# Minibinder variants against BilS

The target is the flavodoxin family protein BilS from Erysipelotrichaceae.

Target sequence: MKYAIIYSSQTGNTALLAHHIQCYFKNDECVYYGPITNECIKADIIFIGFWTDKGTCDGPLSEFLKMLQSEKIFLFGTAGFGGSPQYFQTIINNIKSFINPSNQIVGTYMCQGKMPMSIRERYVQLAIENPHKFLPLIENFDEAFSHPDSNDFQKLTDILSTLPNHM

Starting binder: SAREAVEQVLDDYADGKFKSAEELLASLREVKEILEGDDDDDYYSPDVDHFYYLLSKAEEAAAEEQ

Predicted structure:
């Protein structure tokens, strides 16, 4: 199988998922691995990695997705909030709206990802005057800090194992 | 501004100012329209991510009551 991995990553979380996918397909031909590119990619499956920005992917990735035609696409991504399959599915659905119907979405995956420490520092300062708002956000930050974890990677592996045979 | 509208609705939620899930959802949807009409998003904002998470949870709760 020929495959490509194209991803946008703000904090490195999505890059970790991208690396895991490449390791899973170590016996297949990776024709591209890296950021958004204008180059023509000829692959049997394109793995598209995103980070969550305003309930969807970032702007450059959305513009790239709009240009894809007649491809098989696997979407993978991360968000700072987790524990809600509904929230992840809402993000996935928003991203699918950028993808022309000539393409086939062969699979999707999301997990929680750790947020930058500067965000926790900001939350701690703001919690001095507004603890009802910011203490729950600190709790979410702390829960997110270990993600993506080994369980997240195993769930991704399980999904990858269900893809059509790379013949 | 869209950022101020997001901050205000999150403050109101944290302060328990909404009388019902329906009232909360209506307010979140109003702010969503303001936010999606604003083109200025040069940096990551955790308040906006928190807002979309809360909106998704409110929509899920409303659907389960039907």
């Amino acid at each position: 199988m020929k495959y490509a991995i194209i991803y946008s990553s703000q904090t490195g979380n999505t890059a970790l998922l991208a690396h895991h996918i490449q390791c899973y397909f170590k016996n297949d031909e990776c024709v591209y691995y890296g950021p958004i590119t204008n180059e023509c990619i000829k692959a049997d499956i394109i793995f598209i990695g995103f980070w969550t920005d305003k309930g969807t992917c970032d702007g450059p990735l959305s513009e790239f997705l709009k240009m894809l035609q007649s491809e098989k696409i696997f979407l993978f991504g991360t968000a700072g909030f987790g524990g809600s399959p509904q929230y992840f599915q809402t993000i996935i659905n928003n991203i699918k709206s950028f993808i022309n119907p000539s393409n086939q979405i062969v699979g999707t995956y999301m997990c929680q990802g750790k947020m930058p420490m500067s965000i926790r520092e900001r939350y701690v300062q703001l919690a001095i005057e507004n603890p009802h708002k910011f203490l729950p956000l600190i709790e979410n930050f702390d829960e997110a800090f270990s993600h993506p974890d080994s369980n997240d990677f195993q769930k991704l592996t399980d999904i990858l194992s269900t893809l059509p045979n790379h013949m | 501004s869209a950022r101020e509208a997001v901050e205000q609705v999150l403050d109101d939620y944290a302060d328990g100012k909404f009388k019902s899930a329906e009232e909360l959802l209506a307010s979140l949807r109003e702010v969503k329209e303001i936010l999606e009409g604003d083109d200025d998003d040069d940096y990551y904002s955790p308040d906006v991510d928190h807002f979309y998470y809360l909106l998704s949870k409110a929509e899920e709760a409303a659907a389960e009551e039907q």

All structures and outcomes here are computed predictions, not measurements.

## Around the target's K54 loop

Y52->W, in the binder's helix 3, ranks higher than the starting design and becomes the incumbent. The tyrosine lies against target K54 and G55. Tryptophan keeps the G55 contact, hydrogen bonds to the K54 backbone and reaches target T90, while binder D49 gains a hydrogen bond to the G55 backbone. A larger ring with an NH donor seems suited to bridging this loop and the neighbouring helix.

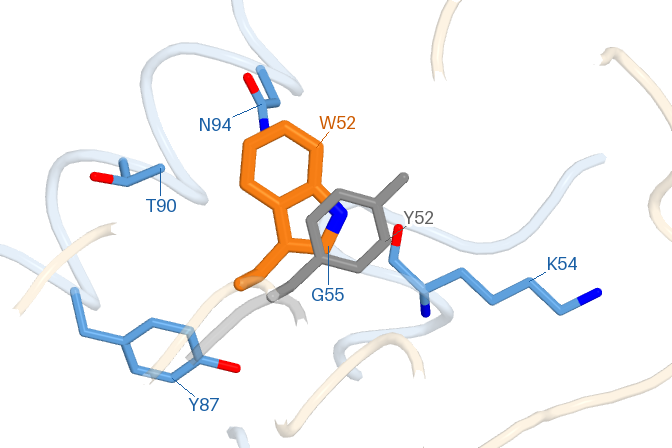
Y52->W beside target K54, G55, Y87, T90 and N94, with the old side chain gray, the new one orange and the target's residues blue. The close-ups each come from a single predicted structure, whose polar contacts are dashed; the description keeps to bonds found in a majority of the models.

D11->Y + S45->Q ranks level with the incumbent and is not kept. In helix 1, tyrosine replaces a salt bridge to target K133 with simple packing. In helix 3, glutamine keeps the serine's contact with target K54, touches D53 and hydrogen bonds to the T52 backbone. A loss and a gain may cancel, or neither may matter much.

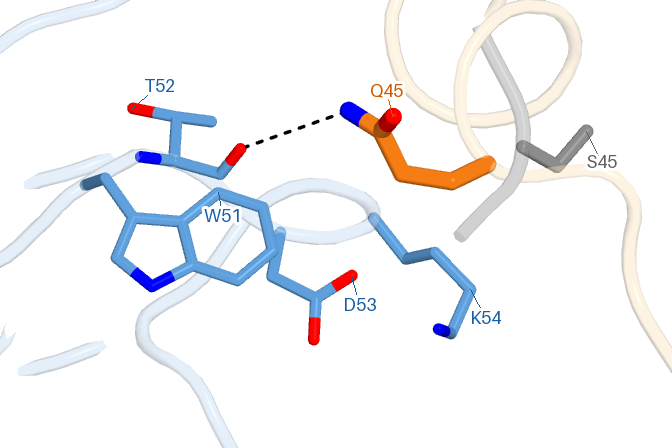
S45->Q with target W51, T52, D53 and K54.

## The binder's loop and the start of helix 3

Y44->D is predicted to be harmless but no help, so the tyrosine stays. In the incumbent this loop residue has no stable partner, whereas aspartate forms a salt bridge with target R122. Such pairs often add little at a surface, where water competes for both charges.

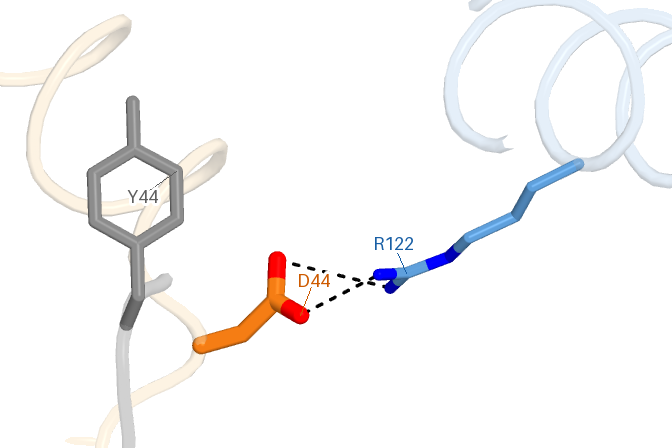
Y44->D near target R122, with the old binder superimposed on the new pose.

S45->K + P46->Q ranks higher, and both changes are carried forward. The long lysine adds packing against target W51 and a hydrogen bond to the T52 backbone, while still touching K54. Glutamine settles against target I119, which the proline only grazes along with Y123. Binder S56 also gains a hydrogen bond to target T90. Longer side chains probably fill this area better, though the credit cannot be divided between them.

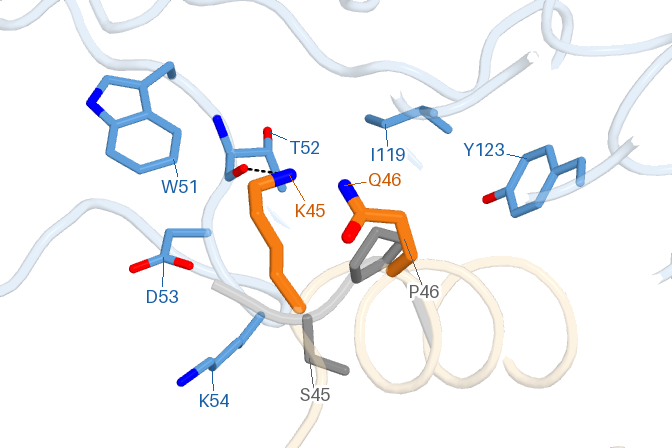
S45->K + P46->Q among target W51, T52, D53, K54, I119 and Y123.

## Helix 1 and positions 44 and 45

A14->S + Y44->R leaves the ranking about where it is and is dropped. Serine rests on target K133 just as alanine does. At position 44, a glancing contact with target R122 gives way to a positive charge close to it. With neither charge at 44 making an evident difference, electrostatics there appears unimportant.

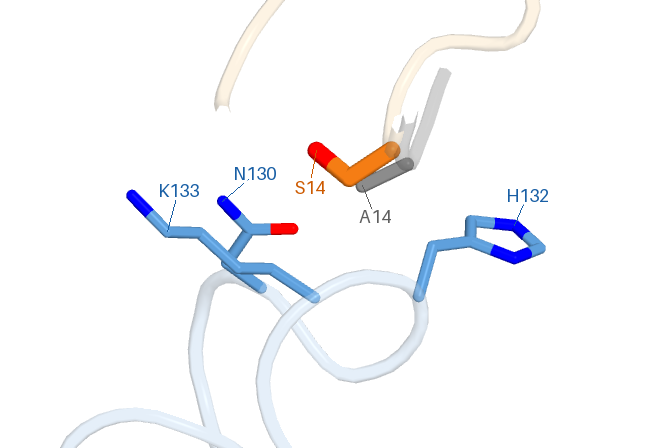
A14->S next to target N130, H132 and K133.

K45->Q on its own is predicted to be harmless, with no gain, and the incumbent keeps its lysine. Glutamine preserves the hydrogen bond to the target's T52 backbone and the packing on K54. The contact with target W51 disappears, as does binder S56's hydrogen bond to T90. Neither these contacts nor a positive charge at 45 seems essential.

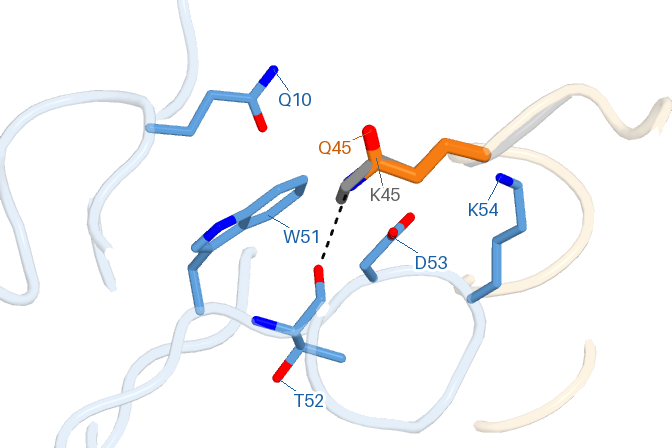
K45->Q with target Q10, W51, T52, D53 and K54.

E7->I + A14->D, both in helix 1, ranks lower. Glutamate 7 only brushes target K133, and isoleucine finds no lasting partner. Aspartate 14 packs against K133 like the alanine, without forming a salt bridge. Binder S56 loses its bond to target T90, but that also happens harmlessly with K45->Q, so the contacts leave this drop unexplained.

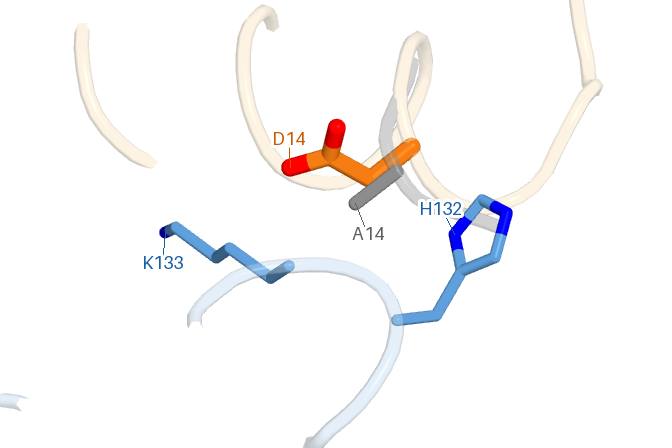
A14->D beside target H132 and K133.

## Near the target's I119 and R122

Q46->D is predicted to be harmful. The binder gives up its packing on target I119 for a salt bridge with R122, and binder K45 picks up a contact with target D53. A short, charged side chain is probably a poor cover for isoleucine, and the ion pair does not appear to compensate.

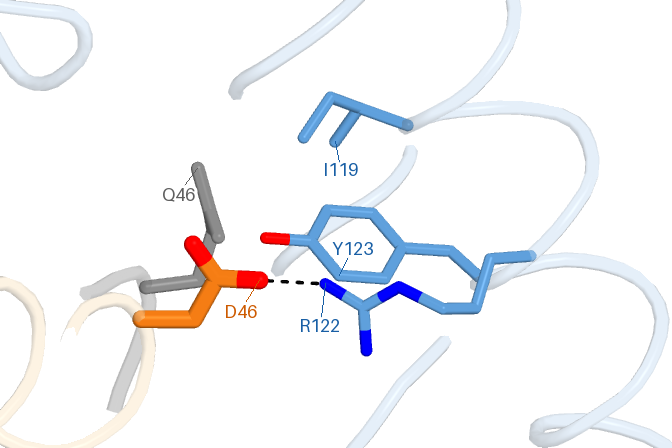
Q46->D near target I119, R122 and Y123.

With Y43->W, the variant ranks below the incumbent. The tyrosine lies on target K54, but tryptophan sits instead against R122, Y123, L126 and F134. Binder Y44 takes over the K54 contact, and the backbone of binder D39 hydrogen bonds to that lysine. The new patch suits an aromatic ring chemically, so the cost may lie in rearranging the loop to reach it from position 43.

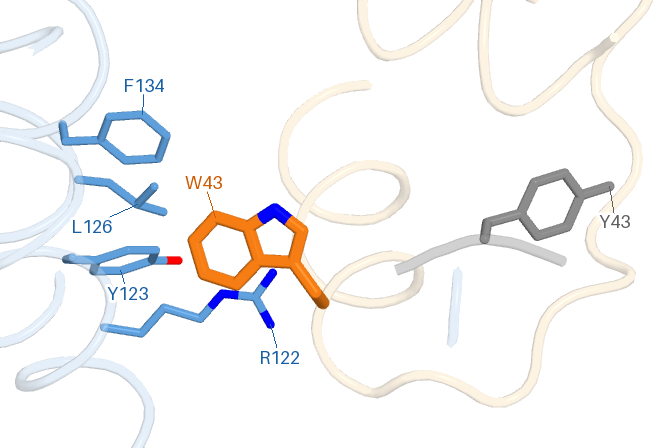
Y43->W against target R122, Y123, L126 and F134, with the old binder superimposed on the new pose.

Y44->N + K45->R makes no real difference to the ranking and is set aside. Asparagine skims target R122 as tyrosine does. Arginine keeps the packing on target W51 and K54 and trades the T52 backbone hydrogen bond for a salt bridge with D53. Binder S56 loses its contacts with target Q86 and T90. Position 45 seems to accept various long polar side chains.

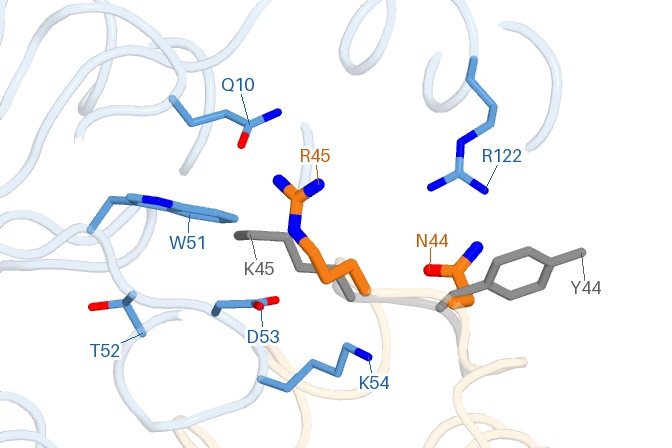
Y44->N + K45->R with target Q10, W51, T52, D53, K54 and R122.

## Helix 3 along the target's F81 and Y87

K45->R + Y53->A ranks far lower. Arginine again pairs with target D53 and touches K54, though not W51, and the binder's loop gains contacts at D39 and Y43. Alanine still touches target F81 and Y87, but a methyl group covers much less of their rings than tyrosine does. Since arginine is tolerated in the previous variant, losing the ring at 53 is the likelier cause.

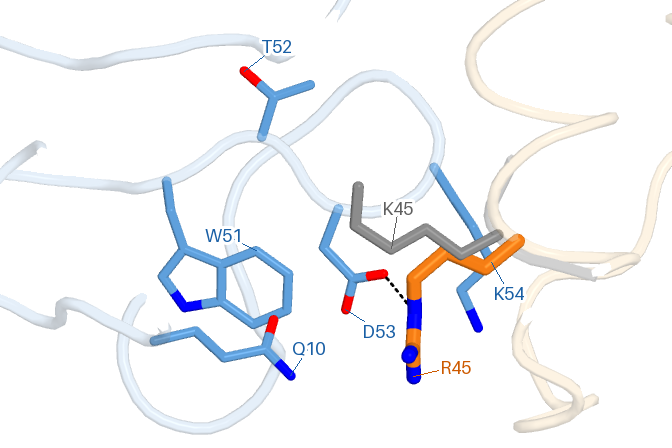
K45->R with target Q10, W51, T52, D53 and K54.

Y44->F + D49->E is predicted to be harmful. Phenylalanine loses the tyrosine's faint contact with target R122. Aspartate 49 hydrogen bonds to the backbone of target K54 and G55, whereas glutamate, one carbon longer, only packs on F81. Binder K45 also lets go of target W51 and T52, while binder G37, D39 and D40 form new polar contacts with K54. Given how readily position 44 accepts other residues, the lost backbone bonds at 49 are the more probable explanation.

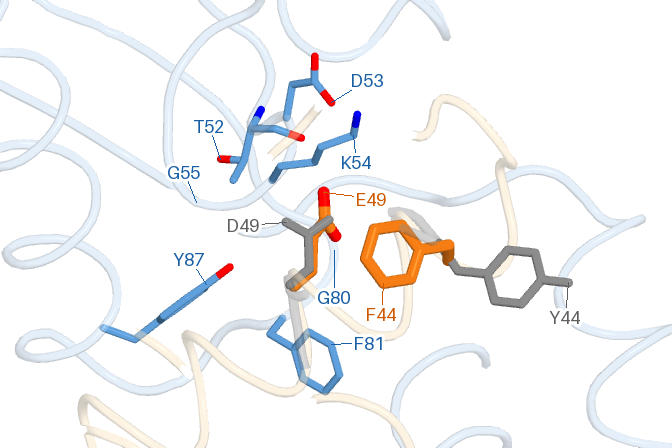
Y44->F + D49->E, with target T52, D53, K54, G55, G80, F81 and Y87 drawn.

For Y44->W + Y53->Q, the ranking falls far below the incumbent's. The binder cannot be placed reliably, so there are no new contacts to read. The changes enlarge a loop residue that hardly meets target R122 and replace the ring lying on target F81 and Y87 with a polar amide. The result with Y53->A makes the second the stronger suspect.

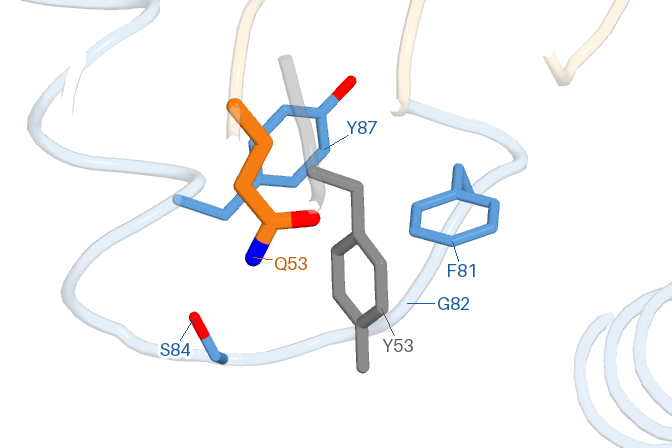
Y53->Q with target F81, G82, S84 and Y87.

K45->W + D49->G also ranks far lower, and its placement on the target is likewise uncertain. Tryptophan puts a bulky ring where a flexible lysine fits against target W51, T52 and K54. Glycine removes the carboxylate that holds the target's K54 and G55 backbone, and may loosen helix 3. Either change could be responsible.

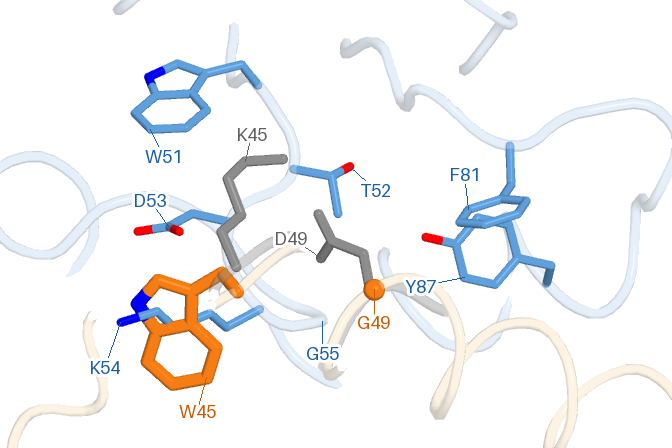
K45->W + D49->G, superimposed on the earlier design's pose, with target W51, T52, D53, K54, G55, F81 and Y87.

E7->T + H50->Y is predicted to be neutral and is not adopted. Threonine remains as marginal to target K133 as glutamate, and tyrosine covers target F81 and L137 as histidine does. Binder Y43 gains a contact with target R122, while binder K45 loses its bond to the T52 backbone. Either ring appears adequate at 50.

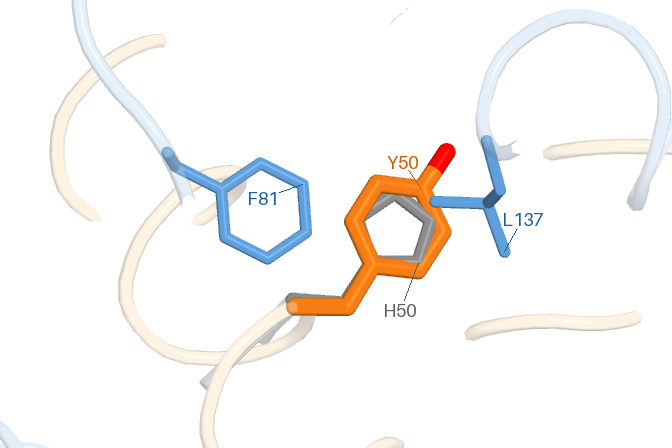
H50->Y against target F81 and L137.

## The binder's loop and the middle of helix 3

Y43->V + Y44->W ranks higher and becomes the incumbent. Tryptophan 44 packs against target R122, Y123 and L126, where tyrosine scarcely reaches R122. At 43, packing on target K54 gives way to a hydrogen bond from the binder's backbone, and the backbone of binder D40 bonds to K54 too. Much the same patch is reached by Y43->W, which ranks lower, so the position presenting the ring seems to matter. The smaller valine may help the loop settle, but neither change is tested alone.

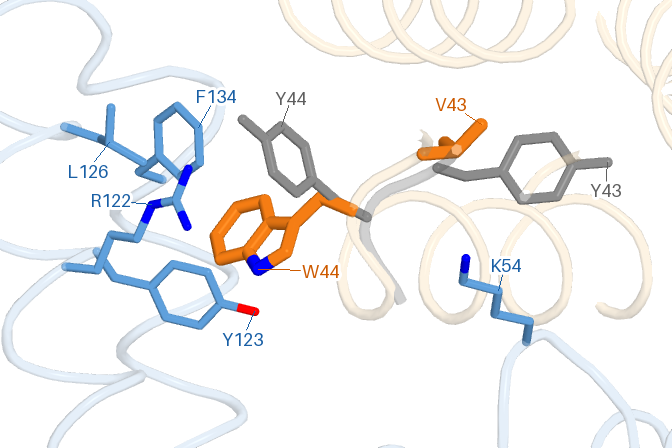
Y43->V + Y44->W with target K54, R122, Y123, L126 and F134.

Y53->M + S56->D ranks far lower than this incumbent and is discarded. Methionine still touches target F81 and Y87 but has no flat ring to lay against them. Aspartate keeps the serine's contacts with target Q86 and Y87 and adds packing and a hydrogen bond at T90, while binder W52 loses T90 and N94. The drop could reflect the missing ring, the disturbed W52 packing, or both.

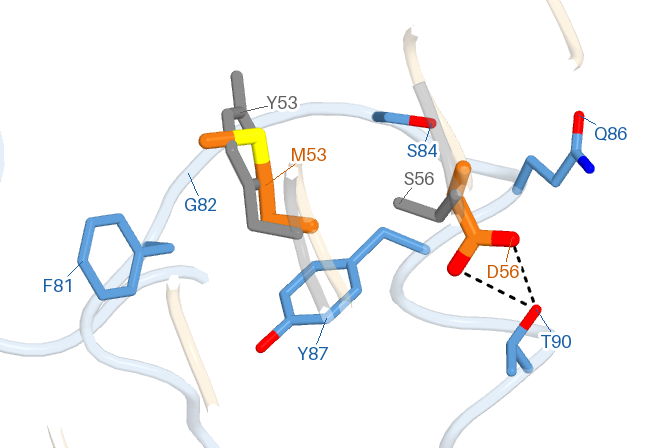
Y53->M + S56->D among target F81, G82, S84, Q86, Y87 and T90.

## What the target wants from a binder

The best design carries Y43->V + Y44->W + S45->K + P46->Q + Y52->W. It ranks far higher than the start, and its interface is predicted with confidence.

Final binder: SAREAVEQVLDDYADGKFKSAEELLASLREVKEILEGDDDDDVWKQDVDHFWYLLSKAEEAAAEEQ

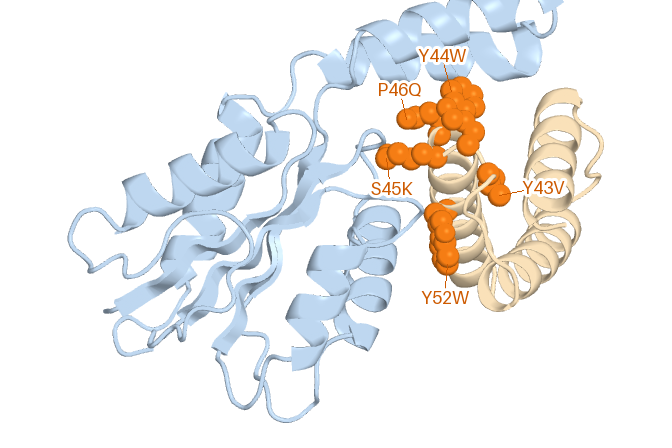
The final complex, with the target pale blue, the binder pale orange and the side chains that differ from the start as orange spheres.

The predictions favor an interface carried by binder helix 3. They favor aspartate at 49 for the backbone of target K54 and G55, tryptophan at 52 to span from that loop to T90 and N94, and tyrosine at 53 against target F81 and Y87. Every variant replacing D49 or Y53 ranks lower, far lower for Y53, although each also carries another change.

In the binder's loop, they favor valine at 43 together with tryptophan at 44, which covers target R122, Y123 and L126. Position 45 suits a long polar side chain (lysine, glutamine or arginine), and 46 suits glutamine against target I119. Position 50 takes histidine or tyrosine over target F81 and L137. Helix 1 rests on target K133, and no variant changed there ranks higher.

The predictions argue against removing the ring at 53, lengthening or removing the side chain at 49, and placing tryptophan at 43. They also give no reward for salt bridges to target R122 or D53, favoring packing and backbone hydrogen bonds instead.